Biochemist: The target is a MerR HTH family regulatory protein from an unclassified Streptomyces: MDLSDLQSRLWTAQEAAEAAGVEPNTVRNWKYRGHLPQARTESGRPMTTPAGQPLFRATDVIRAERTTRARARRTYGMPATTTV

The starting antibody Fv, numbered sequentially along each chain, is: VH: QVQLLESGGKLVKPGGSLRLSCAASGFTFSKSQMIWIRQAPGKGLEWISYIGASAILIIYADSLMGRFTISRDNAKNSLYLQMNSLRTEDTAVYYCARRPLWDGDTDEAEQALKHWGQGTLVTVSS VL: DIVMTQSPLSLPVTPGEPASISCRSSQSLVFDGITEDFEWYLQKPGQSPQLLIYLVSNRFSGVPDRFSGSGSGTDFTLKISRVEAEDAGVYYCMQSLAFLITFGGGTKVEIK

Modelled complex:
Amino acid sequence: MDLSDLQSRLWTAQEAAEAAGVEPNTVRNWKYRGHLPQARTESGRPMTTPAGQPLFRATDVIRAERTTRARARRTYGMPATTTV
Amino acid sequence: QVQLLESGGKLVKPGGSLRLSCAASGFTFSKSQMIWIRQAPGKGLEWISYIGASAILIIYADSLMGRFTISRDNAKNSLYLQMNSLRTEDTAVYYCARRPLWDGDTDEAEQALKHWGQGTLVTVSS
Amino acid sequence: DIVMTQSPLSLPVTPGEPASISCRSSQSLVFDGITEDFEWYLQKPGQSPQLLIYLVSNRFSGVPDRFSGSGSGTDFTLKISRVEAEDAGVYYCMQSLAFLITFGGGTKVEIK
Repeated sequence: MDLSDLQSRLWTAQEAAEAAGVEPNTVRNWKYRGHLPQARTESGRPMTTPAGQPLFRATDVIRAERTTRARARRTYGMPATTTV
Repeated sequence: QVQLLESGGKLVKPGGSLRLSCAASGFTFSKSQMIWIRQAPGKGLEWISYIGASAILIIYADSLMGRFTISRDNAKNSLYLQMNSLRTEDTAVYYCARRPLWDGDTDEAEQALKHWGQGTLVTVSS
Repeated sequence: DIVMTQSPLSLPVTPGEPASISCRSSQSLVFDGITEDFEWYLQKPGQSPQLLIYLVSNRFSGVPDRFSGSGSGTDFTLKISRVEAEDAGVYYCMQSLAFLITFGGGTKVEIK
């Protein structure tokens, strides 16, 4: 699997959570807070599973994960490098 | 105290099957992603499989050619690797490694592989 | 697939001298403007790998300040300013993007 395979991949919130290493509720919070847009068709229609669950583009999930972790490192501080 | 302990490695003949286990303690296993990594004798590290905390997302390295199955039993704090159609090139030390889930608000935002097991040796030979 | 190429494969070093290890990725790991996680691991003889450097340049807890990491894009470097006997072992670079994990081939550092 390479980066081009990710560009076409769609995930449910559960799949996105497992790919990003977060709880499923965290993915839902990313959507609610505007960090993770729901995937849309070319015509702008929101994409869902047949059961109506929102779908997310893998690239958007990875961006949300990287951005939110980087923000958290600034807020809570990166663990200090310990000199022995 | 995070601990990971692999077991089940032994000598098997080509074409055989073997199941490896990784016993976990000292952390919430059901809130961790788990990874199998192997190292052939005198060779480098090779990522081979990934399983999400609830086994929704499972990924294999293409080199496995569908011969291995990763699974987990969260009630038993155990990770498994079922290996079938074993070949001599599967001879390696097999490690399990842990990635904790991140809740969005803790200092565990870091995903580096801090916790590795000691490894279990699988030898595939006539 | 992403390939991580390390050089040199073997690095004999006299104690007290510097060492430099290179890791090159076959694809840029800056995904959509966001740098992927890049790490250095040391495997001492008879041991499991241990984390040295994460996020390109940050030393993990307990790692001496003689270790430093740098790089961006496809080219990354680990430097040891003054090699000590306990630094012997095989060094691996690793890069990840979510579940996509790739190791370099390793650099064996030997103390002469």

Structural biologist: All structures and effects on binding here come from computed models of the complex, not from measurements.

Biochemist: What does VH Y50H in CDR-H2 do?

Structural biologist: It is predicted to be tolerated, without benefit, so the parent sequence stays. Histidine hydrogen-bonds to the backbone of target E18 just as tyrosine does, which suggests that either polar ring serves.

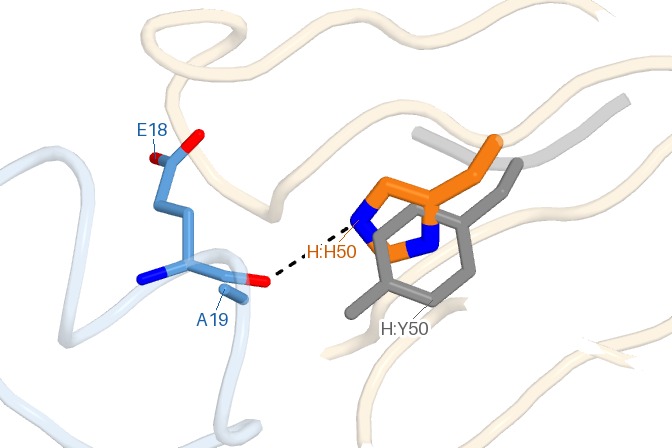
VH Y50H near target E18 and A19, with the old side chain gray, the new one orange and target residues blue. Only one of the repeated predictions is pictured each time, with dashes for its possible hydrogen bonds; the text counts only contacts that most of the models share.

Biochemist: And VL T35P in CDR-L1?

Structural biologist: Predicted affinity increases, and the mutation joins the parent sequence. Both residues only graze target R66, so direct contact doesn't explain the gain. Proline restricts the backbone and may favorably shape the loop, where VL L29 now meets target L3.

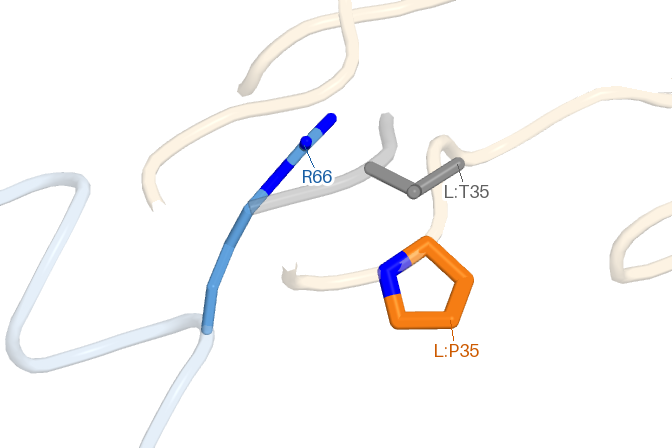
VL T35P beside target R66.

Biochemist: What about VH L101F in CDR-H3 with VL L97F in CDR-L3?

Structural biologist: The pair is predicted to be very damaging. VH F101 keeps leucine's contacts with target G21, V22 and E23, but VL F97 leaves target I62 and R66 for L3. VL F31 also loses target I62. Uncovering that hydrophobic residue may be costly, though neither mutation is tested alone.

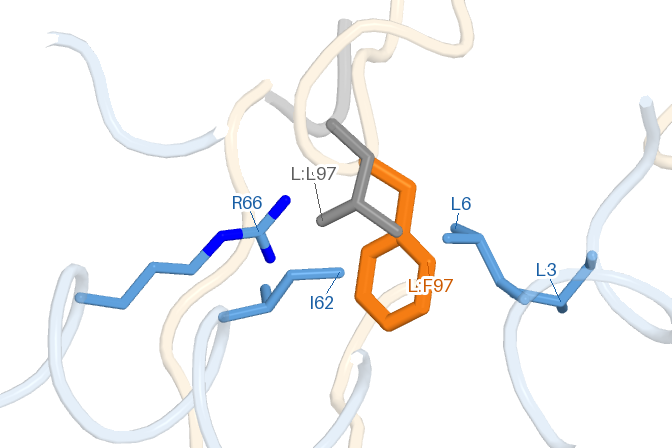
VL L97F with target L3, L6, I62 and R66.

Biochemist: How does VH W102F in CDR-H3 fare?

Structural biologist: It is predicted to bind more weakly. Phenylalanine retains the backbone hydrogen bond with target G21 and still lies against target V22, T68, R69 and A72. Those unchanged partners don't explain the loss; perhaps the larger tryptophan fills the space better.

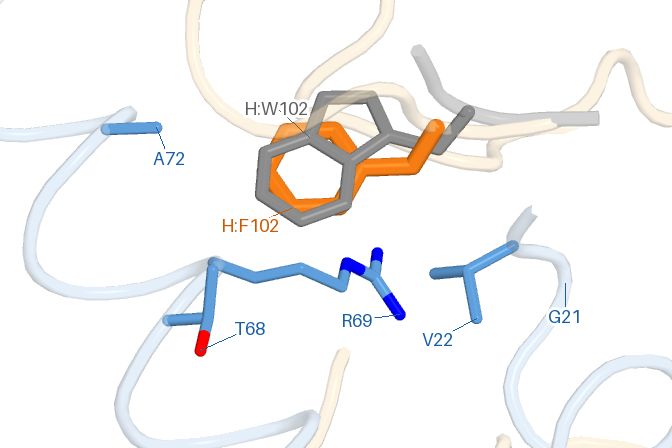
VH W102F amid target G21, V22, T68, R69 and A72.

Biochemist: Suppose VH W102F comes with VH Q33N in CDR-H1?

Structural biologist: Predicted affinity decreases sharply. VH N33 trades glutamine's contact with target G21 for a hydrogen bond to the target E18 backbone. VH F102 holds target G21 and V22 but loses T68, R69 and A72, a separation from the helix that plausibly contributes.

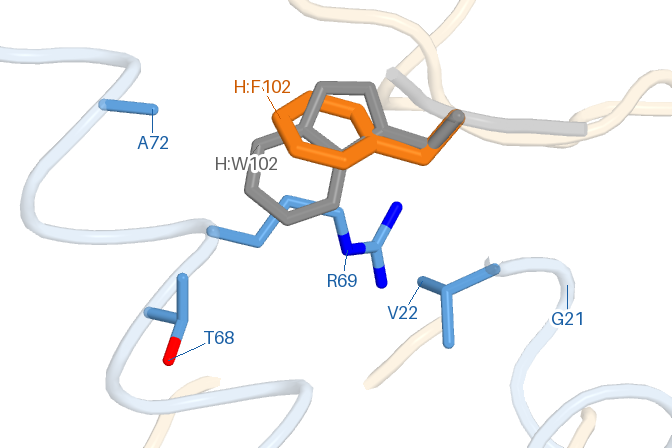
VH W102F with target G21, V22, T68, R69 and A72.

Biochemist: And VH L101K with VL S28D in CDR-L1?

Structural biologist: Together they are predicted to impair binding greatly. Lysine keeps only target G21 of leucine's partners, and VL D28 loses serine's faint touch on target L3. The salt bridge from VH K31 to target E23 also disappears, so adding positive charge near that glutamate brings no new pairing.

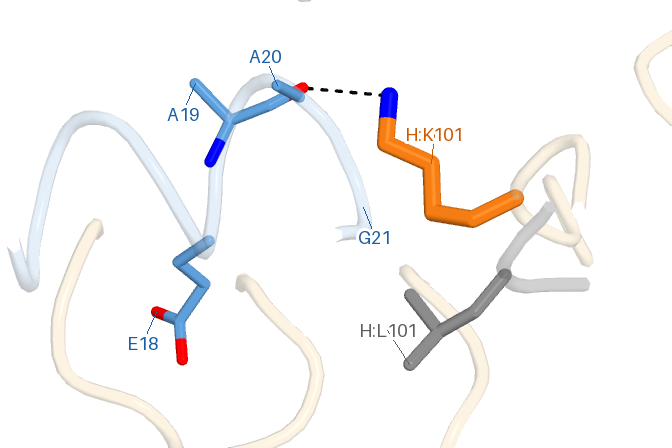
VH L101K near target E18, A19, A20 and G21, with the old binder superimposed on the new pose.

Biochemist: What happens with VL L29I and VL D32I, both in CDR-L1?

Structural biologist: They are predicted to be tolerated, but aren't carried forward. VL I29 gives up target L3 and a backbone hydrogen bond to target R66, while VL I32 cannot keep aspartate's salt bridge with target R63. A new bridge between VL D37 and target R66 may compensate.

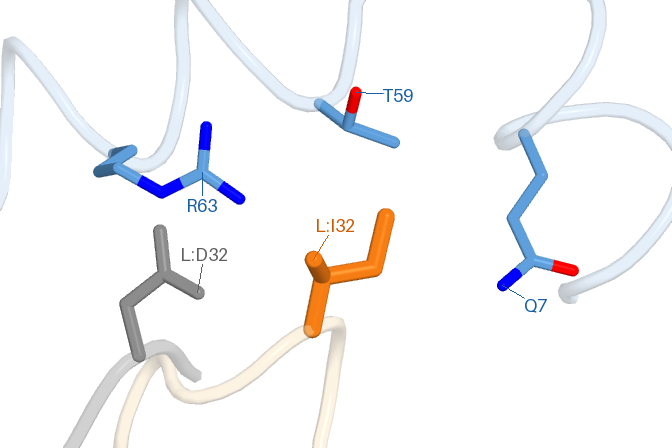
VL D32I near target Q7, T59 and R63, with the old binder superimposed on the new pose.

Biochemist: What does VH L101S do by itself?

Structural biologist: It is predicted to impair binding. The small, polar serine keeps target V22 but loses G21 and E23, suggesting too little bulk to cover this loop. VH D103 also comes close to target E23, where the like charges may repel.

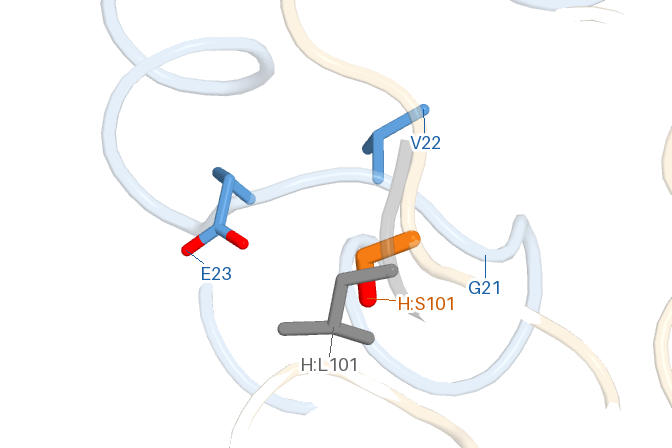
VH L101S beside target G21, V22 and E23.

Biochemist: How about VH I56L in CDR-H2 with VL D32Q?

Structural biologist: That design is predicted to bind much more weakly. VH L56 preserves the contacts with target Q14, E15 and E18. VL Q32 loses target R63, and VL F31 loses target I62 and R63. Since losing the salt bridge is tolerated in another round, the wider CDR-L1 disturbance or leucine's shape may matter more.

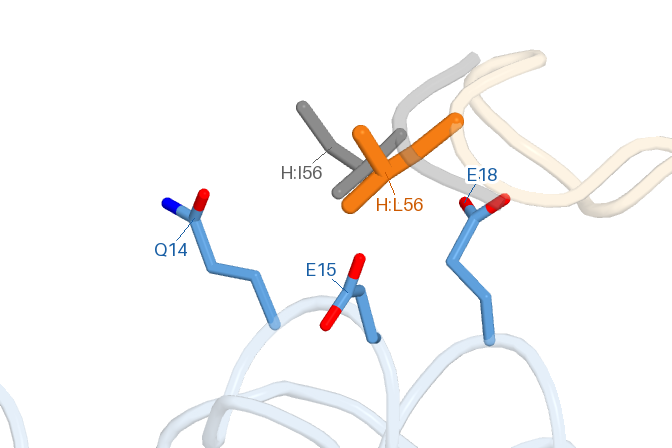
VH I56L against target Q14, E15 and E18.

Biochemist: And VH W102Y with VH T106G, both in CDR-H3?

Structural biologist: They are predicted to be severely damaging. Tyrosine retains only target R69, losing even the backbone bond with target G21, and glycine drops threonine's marginal contact with target Y76. A smaller ring and a more flexible loop could both contribute.

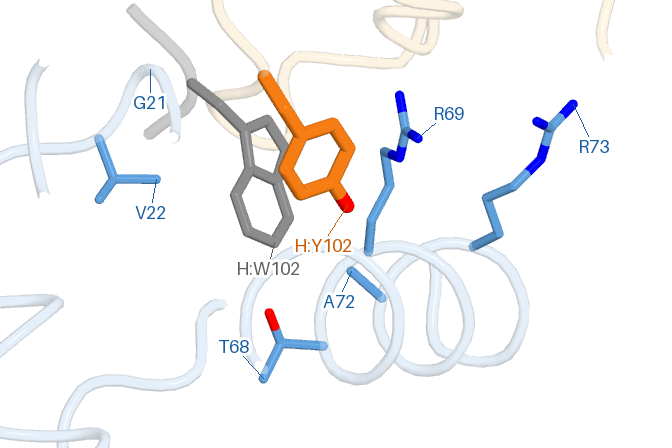
VH W102Y with target G21, V22, T68, R69, A72 and R73.

Biochemist: What comes of VH L57H in CDR-H2?

Structural biologist: Predicted affinity decreases steeply. Histidine keeps leucine's contacts with target E18 and A19 and adds W11, but VH Y50 loses its hydrogen bond to target E18. A polar ring may be a poor match for the nonpolar surfaces of target W11 and A19.

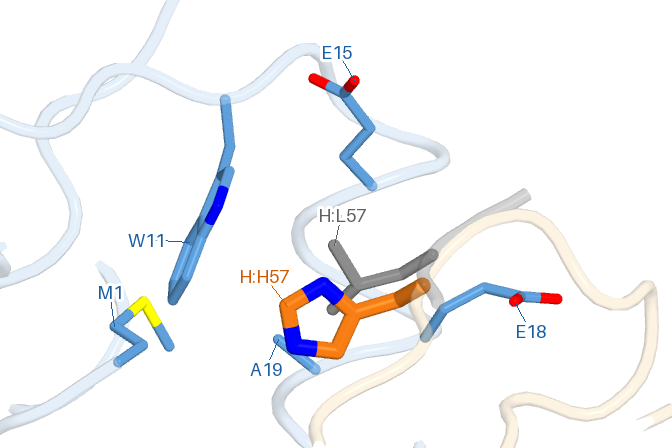
VH L57H near target M1, W11, E15, E18 and A19.

Biochemist: And VH G52Y in CDR-H2 with VL D32E?

Structural biologist: The combination is predicted to be highly damaging. In the parent sequence, VH G52 skims target E18 and VL D32 pairs with target R63. The mutant cannot be placed reliably on the target, so crowding by tyrosine is only a guess.

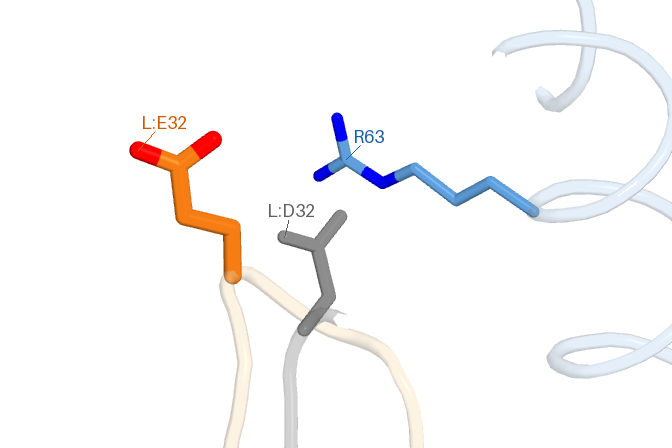
VL D32E with target R63.

Biochemist: What about VH Q33H with VH T106D?

Structural biologist: This design is predicted to bind far more weakly. VH H33 shifts from target G21 to E18, hydrogen-bonding to its backbone, while VH D106, like threonine, hardly reaches target Y76. Other contacts come and go, including the loss of target M1 by VH I59, without revealing a clear cause.

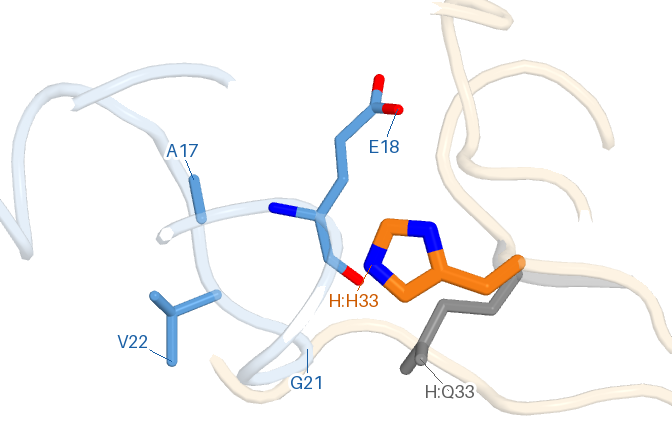
VH Q33H near target A17, E18, G21 and V22.

Biochemist: How does VH W102F fare with VH Q111G, also in CDR-H3?

Structural biologist: The pair is predicted to be damaging. Phenylalanine keeps tryptophan's partners, while glycine largely gives up glutamine's contact with target R69. The outcome resembles VH W102F alone, so the smaller ring may account for it.

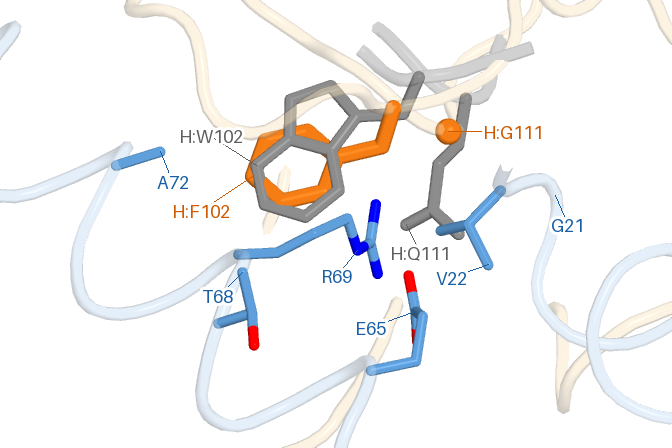
VH W102F and VH Q111G with target G21, V22, E65, T68, R69 and A72.

Biochemist: And VH L101T?

Structural biologist: Predicted affinity is about unchanged, and leucine stays in the parent sequence. Unlike serine, threonine still covers target G21, V22 and E23. Its extra methyl group may supply just enough bulk.

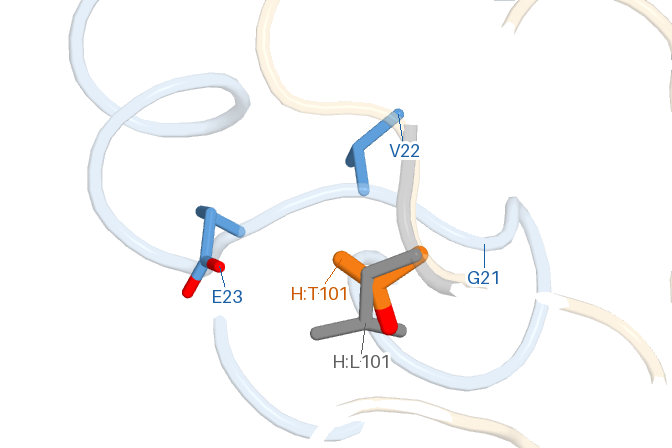
VH L101T beside target G21, V22 and E23.

Biochemist: What do VH L57F and VL D32N do together?

Structural biologist: They are predicted to improve binding, and both enter the parent sequence. Phenylalanine keeps target E18 and A19 and reaches W11, as histidine does, but with a nonpolar ring that probably suits this patch better. VL N32 surrenders the salt bridge with target R63, while target R66 gains one with VL D37 and a backbone hydrogen bond with VL P35. Either mutation, or both, could be responsible.

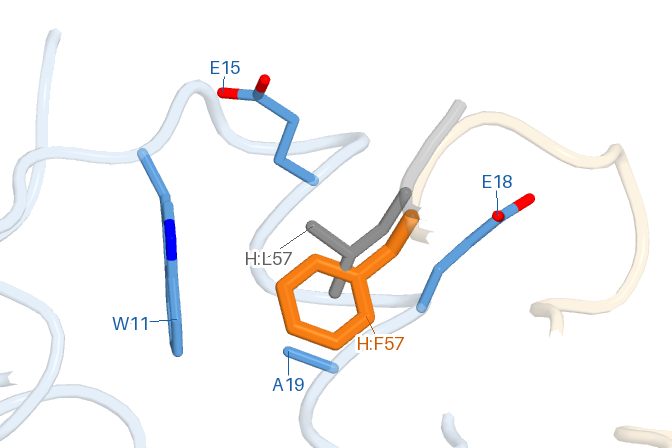
VH L57F against target W11, E15, E18 and A19.

Biochemist: What about the reversion VH F57L with VH W102Y?

Structural biologist: Predicted affinity decreases greatly. The binder shifts on the target: VH L57 loses target W11, VH Y102 loses target T68, and VH L101 slips off target V22 and E23. With both positions changed, the cost of the reversion remains unknown.

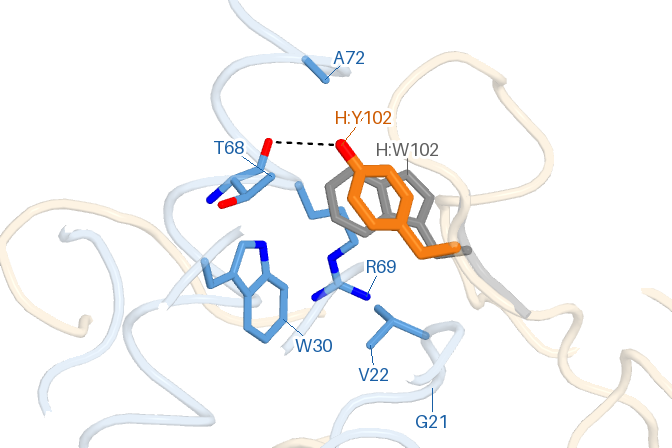
VH W102Y with target G21, V22, W30, T68, R69 and A72.

Biochemist: And VH W102F alone in this parent sequence?

Structural biologist: Again it is predicted to impair binding. Phenylalanine keeps tryptophan's partners and adds target A72, although VL F31 and VL L97 lose target L3. The local contacts offer no explanation, but the result fits a preference for the larger ring.

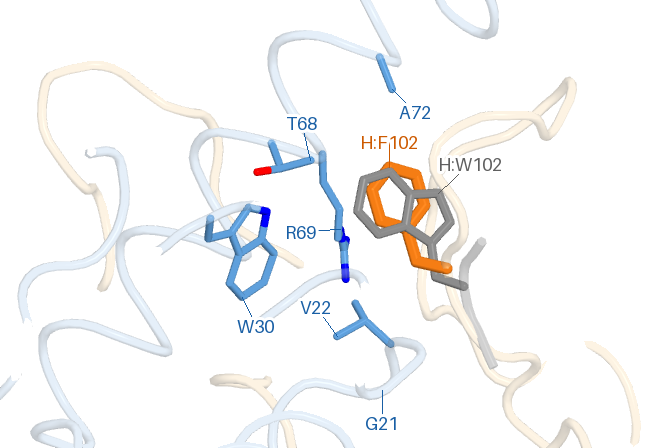
VH W102F with target G21, V22, W30, T68, R69 and A72.

Biochemist: Which design is best overall?

Structural biologist: The one carrying VH L57F, VL D32N and VL T35P. It is predicted to bind much more tightly than the starting Fv, with a confidently modelled interface: VH: QVQLLESGGKLVKPGGSLRLSCAASGFTFSKSQMIWIRQAPGKGLEWISYIGASAIFIIYADSLMGRFTISRDNAKNSLYLQMNSLRTEDTAVYYCARRPLWDGDTDEAEQALKHWGQGTLVTVSS VL: DIVMTQSPLSLPVTPGEPASISCRSSQSLVFNGIPEDFEWYLQKPGQSPQLLIYLVSNRFSGVPDRFSGSGSGTDFTLKISRVEAEDAGVYYCMQSLAFLITFGGGTKVEIK

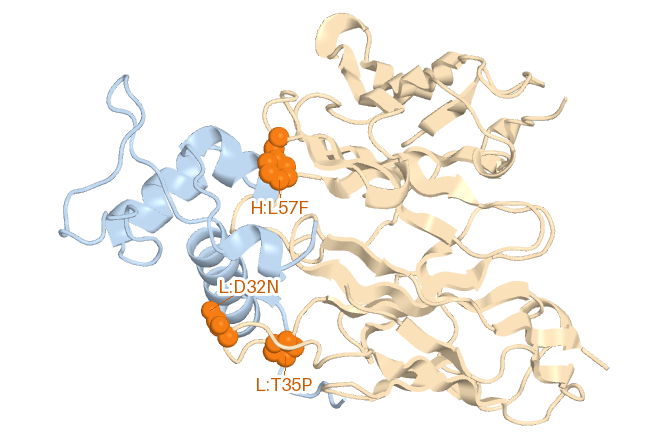
The final complex, with the target pale blue, the binder pale orange and the side chains that differ from the start as orange spheres.

Biochemist: So what does this target want from a binder?

Structural biologist: The predictions favor tryptophan at VH 102, spanning the target's G21–V22 loop and the helix at T68 and R69. Beside it, VH 101 suits a medium, branched side chain, leucine or threonine. VH 57 favors a nonpolar residue, with phenylalanine reaching target W11 in the best design. Hydrogen bonds from CDR-H2 hold target E18, with either tyrosine or histidine at VH 50, and VH K31 pairs with target E23.

On the VL side, they favor proline at VL 35, hydrophobic VL F31 and VL L97 over target L3 and I62, and acidic VL D37 against target R66 and R73. The charge at VL 32 appears dispensable.

They argue against smaller rings at VH 102, serine at VH 101 and histidine at VH 57. Replacing VH Q33, VH G52 or VL L97, or putting lysine or phenylalanine at VH 101, also looks risky, though that evidence comes only from paired mutations.